Q: The target is phosphoribosyl-AMP cyclohydrolase: MEEFDVDLDFGGAGHTDDGDGLVAVIAQDADSRDVLMLAYATREAVARTATTGRAHYYSRSRDELWEKGATSGNTQSVDEIRVDCDGDALLYLVAQTGGACHTGHESCFHRTLDGDTVGDQVFDPDDAY

The starting binder is a nanobody, with each chain numbered sequentially: QVQLQESGGGLVQPGGSLRLSCAASGFTFSRANMRWYRQAPGEEREFVAFIGLDGDDTNYADSVKGRFTISRDNGKNTLYLQMNSLKPEDTAVYFCVASRILRPPSWGQGTQVTVSS

Backbone model:
């Protein structure tokens, strides 16, 4: 059982199919400060991130723990983890290799609500996925 | 106590080379992501280069790509920056930065690099 100095409210962002609690995770580029993605993590995913230095998340759609970029090479090396005031969300300050989004963009937040594209596509998703 | 001590700065002519070193102590060096930052007079600190725990993950600011090489020797607890083809715009104080997940980042005191005709 991994223990942290700060109380985290696992379950504040929902649960896995097996009933494990989730927290929300925002990944932010540590140098540019661009917000890259929003994802979710179990206690185990957070513990693996802290131990390995590589961001790990939980996919609700695939019902599995995963390391960001393990297949594509678009990894996130974590510099620092911060906790929101309620304990149900984390901020990962990361060094992002390549792009954070499966679409090839630097950030998963690359569309405006009106549907325009912002930010750069930094790899061809057809070549990487 | 975390200590980061940069060295190797100095005065150099345009087109010249320098190698900066950063000696680290007081923490497990091999478990910290390492960066070089620089700050020119009157400007904000600027990212220069990144190297991950394994040494395979590197990234560079566009302004230094192809000219600067970051490296680390985990056996000697030392970070390096090889700077080639130096230009006057590379003039700055260069800082060694260590990032550890459960702690705020640690900064060195910096070493001055001056590139002048």

A: All structures and binding effects discussed here are predictions, not experimental findings.

Q: Does the binder with R31E and I101V bind more tightly than the starting sequence?

A: No, predicted binding is weaker. In CDR1, R31 hydrogen-bonds to the backbone of target T51, while I101 in CDR3 rests against target A50, V78 and I81. The variant has no reliable pose, so neither the charge reversal nor the smaller side chain can be singled out.

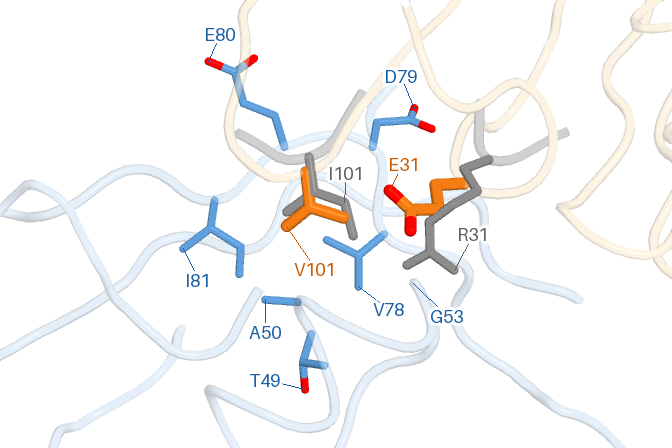
R31E and I101V with target A50, V78 and I81; old side chains are gray, new ones orange and target residues blue. These views use one predicted model apiece and draw its polar contacts as dashes; the description keeps to bonds found in a majority of the models.

Q: Do L53K and S99R raise, lower or preserve binding?

A: They lower predicted binding. L53 in CDR2 grazes target T52, and S99 in CDR3 lies against target D79. Arginine could complement that acid but may be too bulky here; no dependable pose settles the matter.

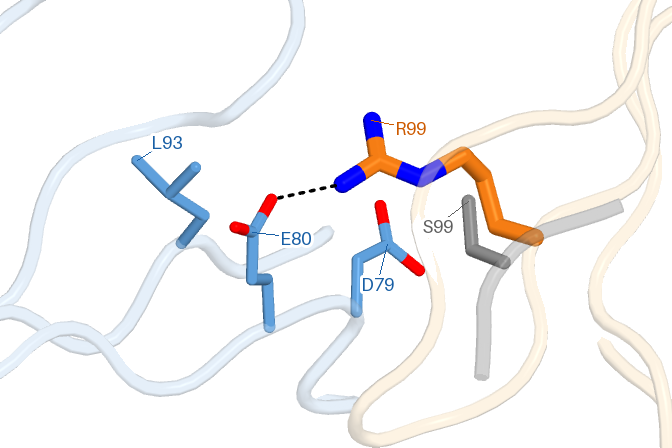
S99R with target D79, E80 and L93.

Q: Weaker or stronger: the binder with D54N and D57Y?

A: Weaker, as modelled. In CDR2, D57 forms a salt bridge with target R54, which D54 also brushes. Removing both negative charges may cost that attraction, though the new contacts are uncertain.

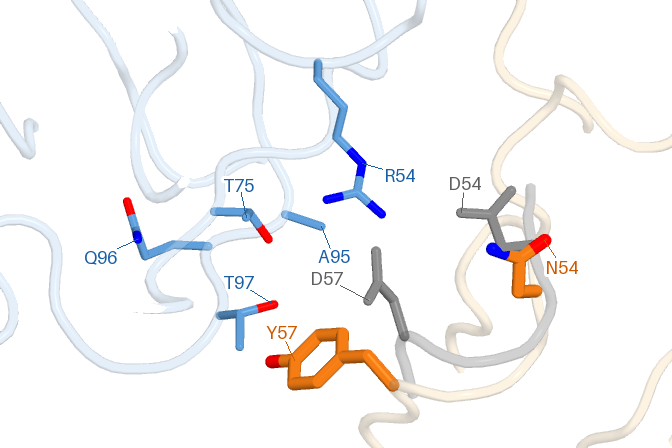
D54N and D57Y with target R54, T75 and T97.

Q: Which direction does binding move with R31D and R103N?

A: Downward, in the prediction. The changes remove the arginine that bonds to target T51 and another that skims target E80. Less positive charge may suit this acidic patch poorly, but the design cannot be placed with confidence.

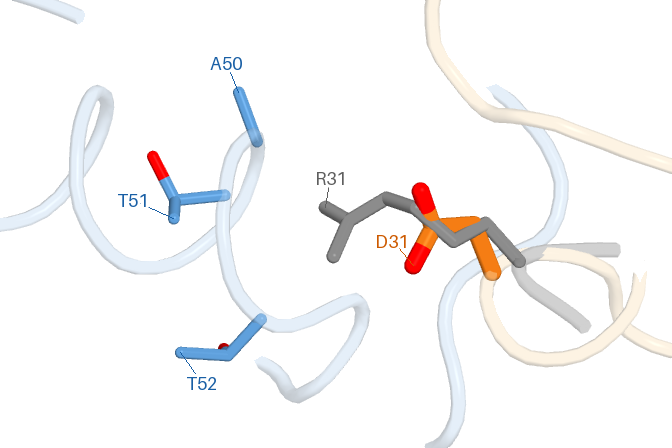
R31D with target A50, T51 and T52.

Q: What consequence do N33D and S99K have?

A: Binding is expected to weaken. N33 in CDR1 hydrogen-bonds to target S77, D79 and the V78 backbone. Aspartate lacks its donor group and could repel target D79, while lysine may crowd the place where S99 meets that acid. Without a trustworthy pose, both are inferences.

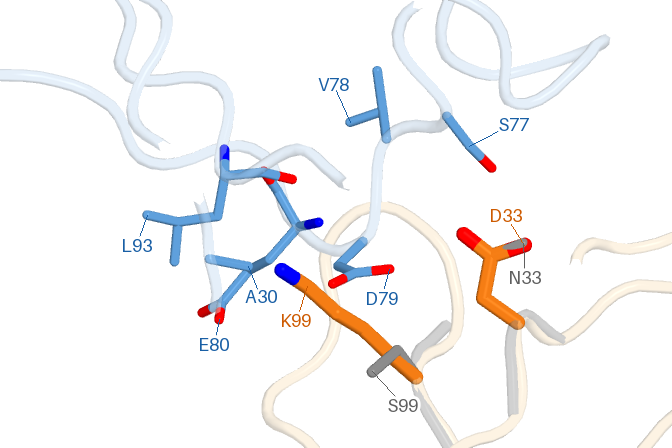
N33D and S99K laid onto the parent's pose, with target S77, V78 and D79.

Q: Would swapping the parent sequence for the I101P, R103K variant improve our hit?

A: Yes, a predicted improvement, and it becomes the parent sequence. P101 keeps isoleucine's packing against target A50, V78 and I81 and its backbone bond to I81. K103 only skims target D79 and E80. Elsewhere, binder R31 and L53 gain packing against target T52 and G53, respectively, and N33 trades the backbone of target V78 for that of S77. Binder R35 and Y37 each lose a contact with target D31. Proline may stiffen CDR3 in a useful shape, though its effect is not isolated.

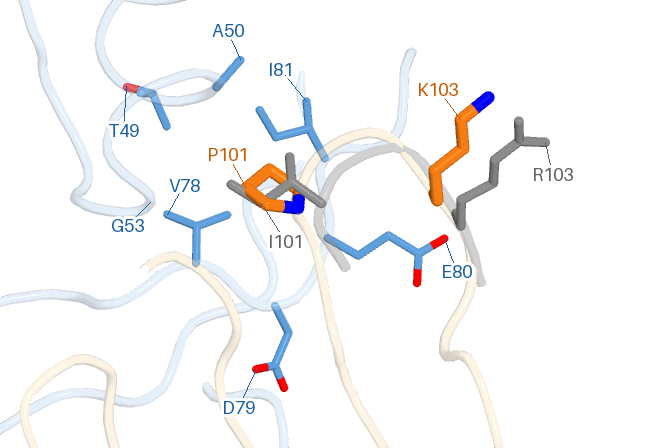
I101P and R103K with target A50, V78, E80 and I81.

Q: Does the design with L53V and P101I bind more tightly than this parent sequence?

A: No, computed binding is weaker. L53 lies against target G53, R54 and S77, whereas the shorter valine makes no lasting contact. I101 keeps proline's contacts, but neighboring R100 loses its backbone bond to target D79. Lost reach or a looser loop may outweigh the contacts that binder Y37 and F47 regain with target D31.

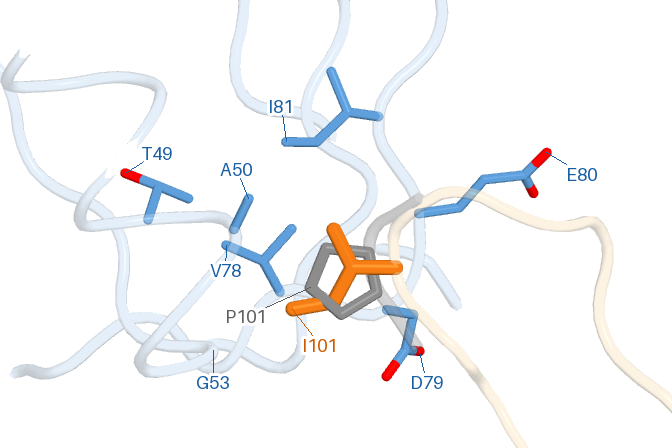
P101I with target A50, V78, D79 and I81.

Q: Do L53R and D57I raise, lower or preserve binding?

A: They raise predicted binding, and both carry forward. R53 packs against target T52 and G53 and hydrogen-bonds to the backbone of T51 and T52, which leucine's side chain cannot do. In the parent sequence D57 now bonds to target T97; isoleucine merely brushes T75 and T97. Binder D54 also loses a salt bridge to target R54. The arginine's bonds plausibly outweigh these losses.

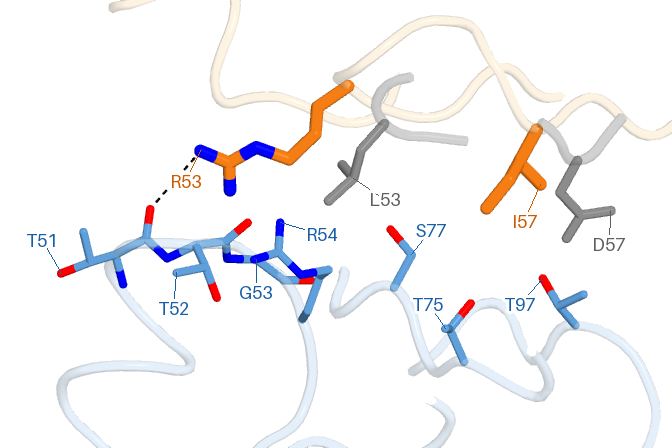
L53R and D57I with target T51, T52, G53 and T97.

Q: Weaker or stronger with R35H and P105N?

A: Much weaker, by prediction, with no reliable pose. R35 in CDR1 forms salt bridges with target D31 and D79, while P105 in CDR3 hardly reaches target E80. Histidine is shorter and mostly neutral, so losing those bridges is the likelier cause.

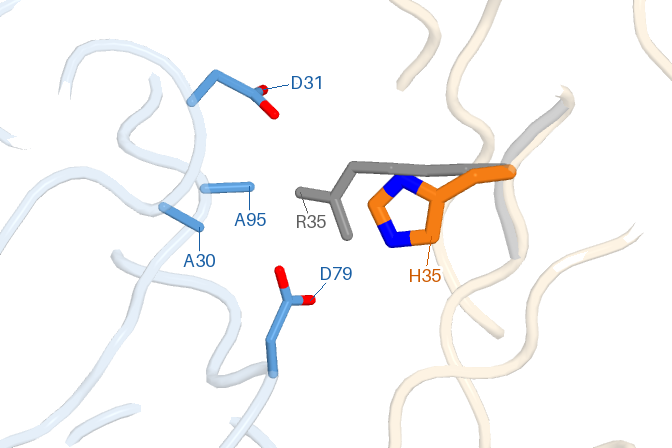
R35H laid onto the parent's pose, with target D31 and D79.

Q: Which way does binding move with N33Y and S99N?

A: Sharply downward, as modelled. N33 bonds to target S77 and D79, and S99 sits against D79. Both replacements are larger and may not fit, although their placement is unresolved.

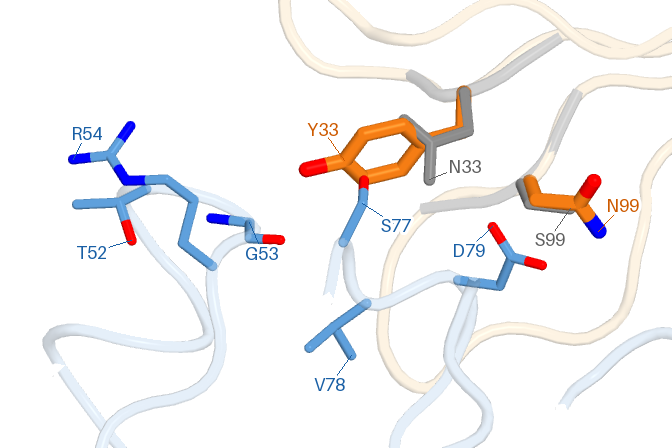
N33Y and S99N laid onto the parent's pose, with target S77, V78 and D79.

Q: What do N33D and P101M do to binding?

A: It is predicted to become far weaker. Aspartate again replaces a hydrogen-bond donor beside target D79, and methionine removes the rigid ring lying against target A50 and I81. Either could hurt, and no credible pose distinguishes them.

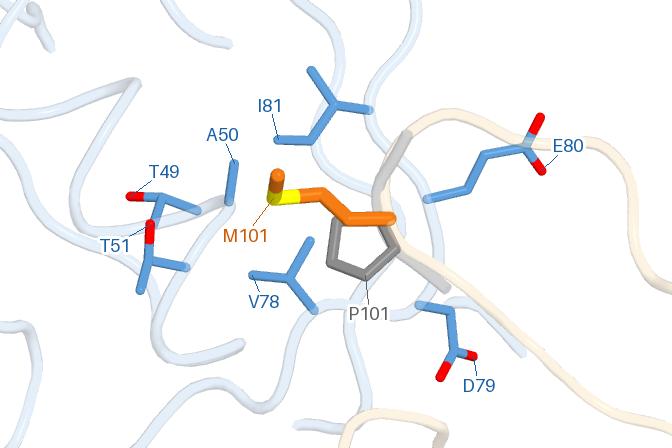
P101M laid onto the parent's pose, with target A50 and I81.

Q: Would switching to I57N and R100K improve our hit?

A: No, a large predicted setback. I57 only grazes target T75 and T97, and R100 bonds to target D79 through its backbone, which lysine could also do. The new contacts are uncertain, and the old ones do not explain the drop.

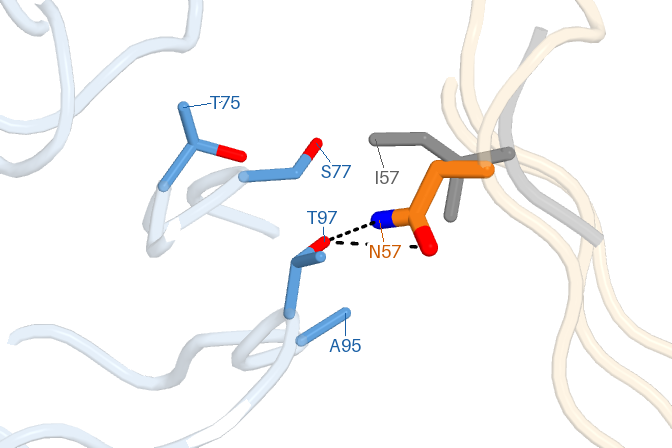
I57N with target T75 and T97.

Q: Does the R31S, P101W design bind more tightly than the parent sequence?

A: No, modelled binding is weaker. Serine gives up R31's now faint contact with target T51. Tryptophan spreads across target T49, A50, G53, V78, D79 and I81 and bonds to the A50 backbone. However, the backbone bonds from binder positions 100 and 101 to target D79 and I81 disappear, suggesting that extra packing cannot replace this pairing.

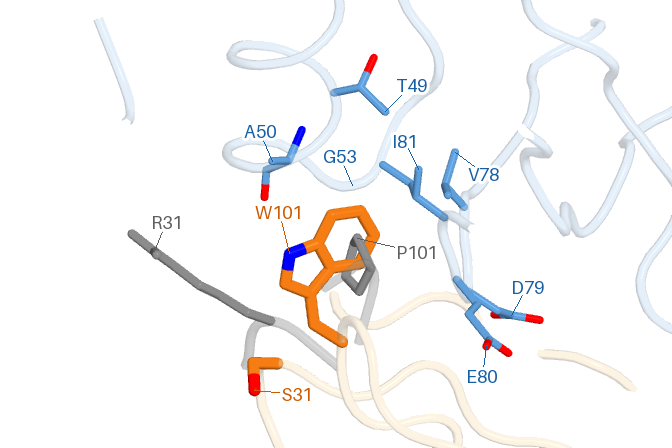
R31S and P101W with target T49, A50, D79 and I81.

Q: Do R31L and P105R raise, lower or preserve binding?

A: They raise it in the prediction, giving a new parent sequence. Where P105 scarcely meets target E80, R105 forms salt bridges with target D31 and D79. Binder R35 regains packing against target D31, and framework Y37 regains its hydrogen bond there. L31 has no persistent contact, so the added charge pairing is the more plausible source of the gain.

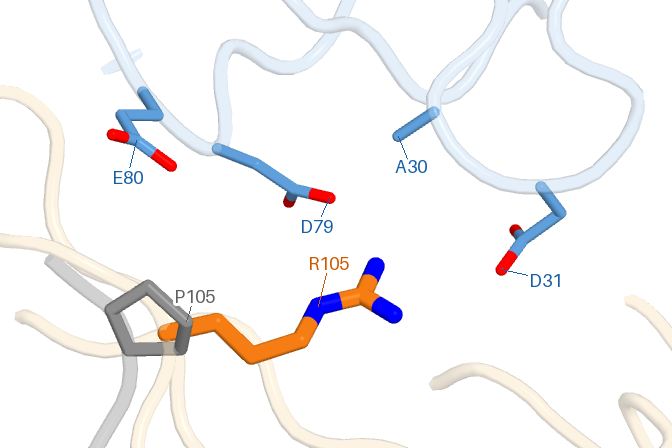
P105R with target D31, D79 and E80.

Q: Weaker or stronger: the binder with R35L and P101I?

A: Far weaker, as computed, and without a dependable pose. Leucine cannot reproduce R35's salt bridges to target D31 and D79. Isoleucine at 101 preserves the contacts with target A50 and I81 in earlier designs, so suspicion falls mainly on R35L.

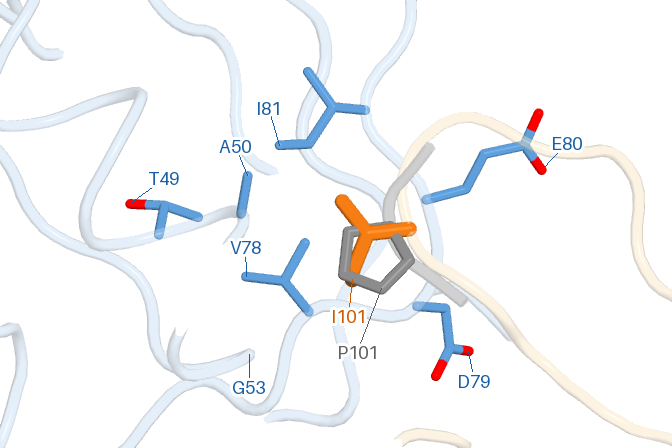
P101I laid onto the parent's pose, with target A50, V78 and I81.

Q: Which design is best overall?

A: The one carrying R31L, L53R, D57I, I101P, R103K and P105R. It is predicted to bind far better than the start, with moderate confidence in its interface: QVQLQESGGGLVQPGGSLRLSCAASGFTFSLANMRWYRQAPGEEREFVAFIGRDGDITNYADSVKGRFTISRDNGKNTLYLQMNSLKPEDTAVYFCVASRPLKPRSWGQGTQVTVSS

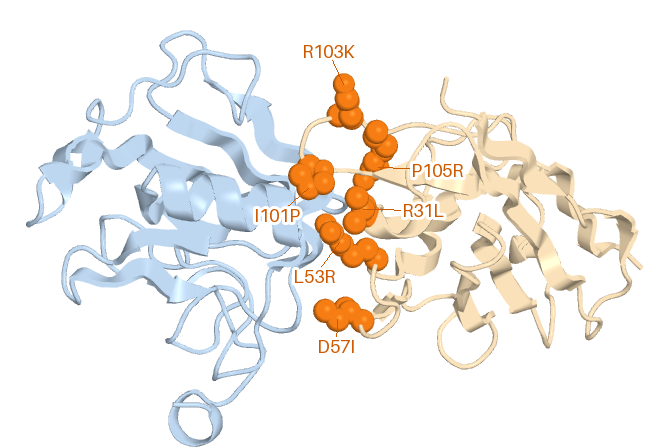
The final complex, with the target pale blue, the binder pale orange and side chains that differ from the start as orange spheres.

Q: What does this target want from a binder?

A: The predictions favor arginines at binder positions 35 and 105 to pair with target D31 and D79, and another at 53 to reach the backbone of target T51 and T52. Near target D79 they favor a compact, neutral donor, N33, and a small S99. Proline suits 101, packing against target A50 and I81 while the backbone at 100 and 101 pairs with target D79 and I81. Binder aromatics Y37, F47 and F50 complete the interface, though they are never varied.

Because the changes come in pairs, individual preferences remain inferences. The predictions argue against replacing R35, putting an acid at 33, enlarging 33 or 99, or adding bulk at 101 at the expense of backbone hydrogen bonds.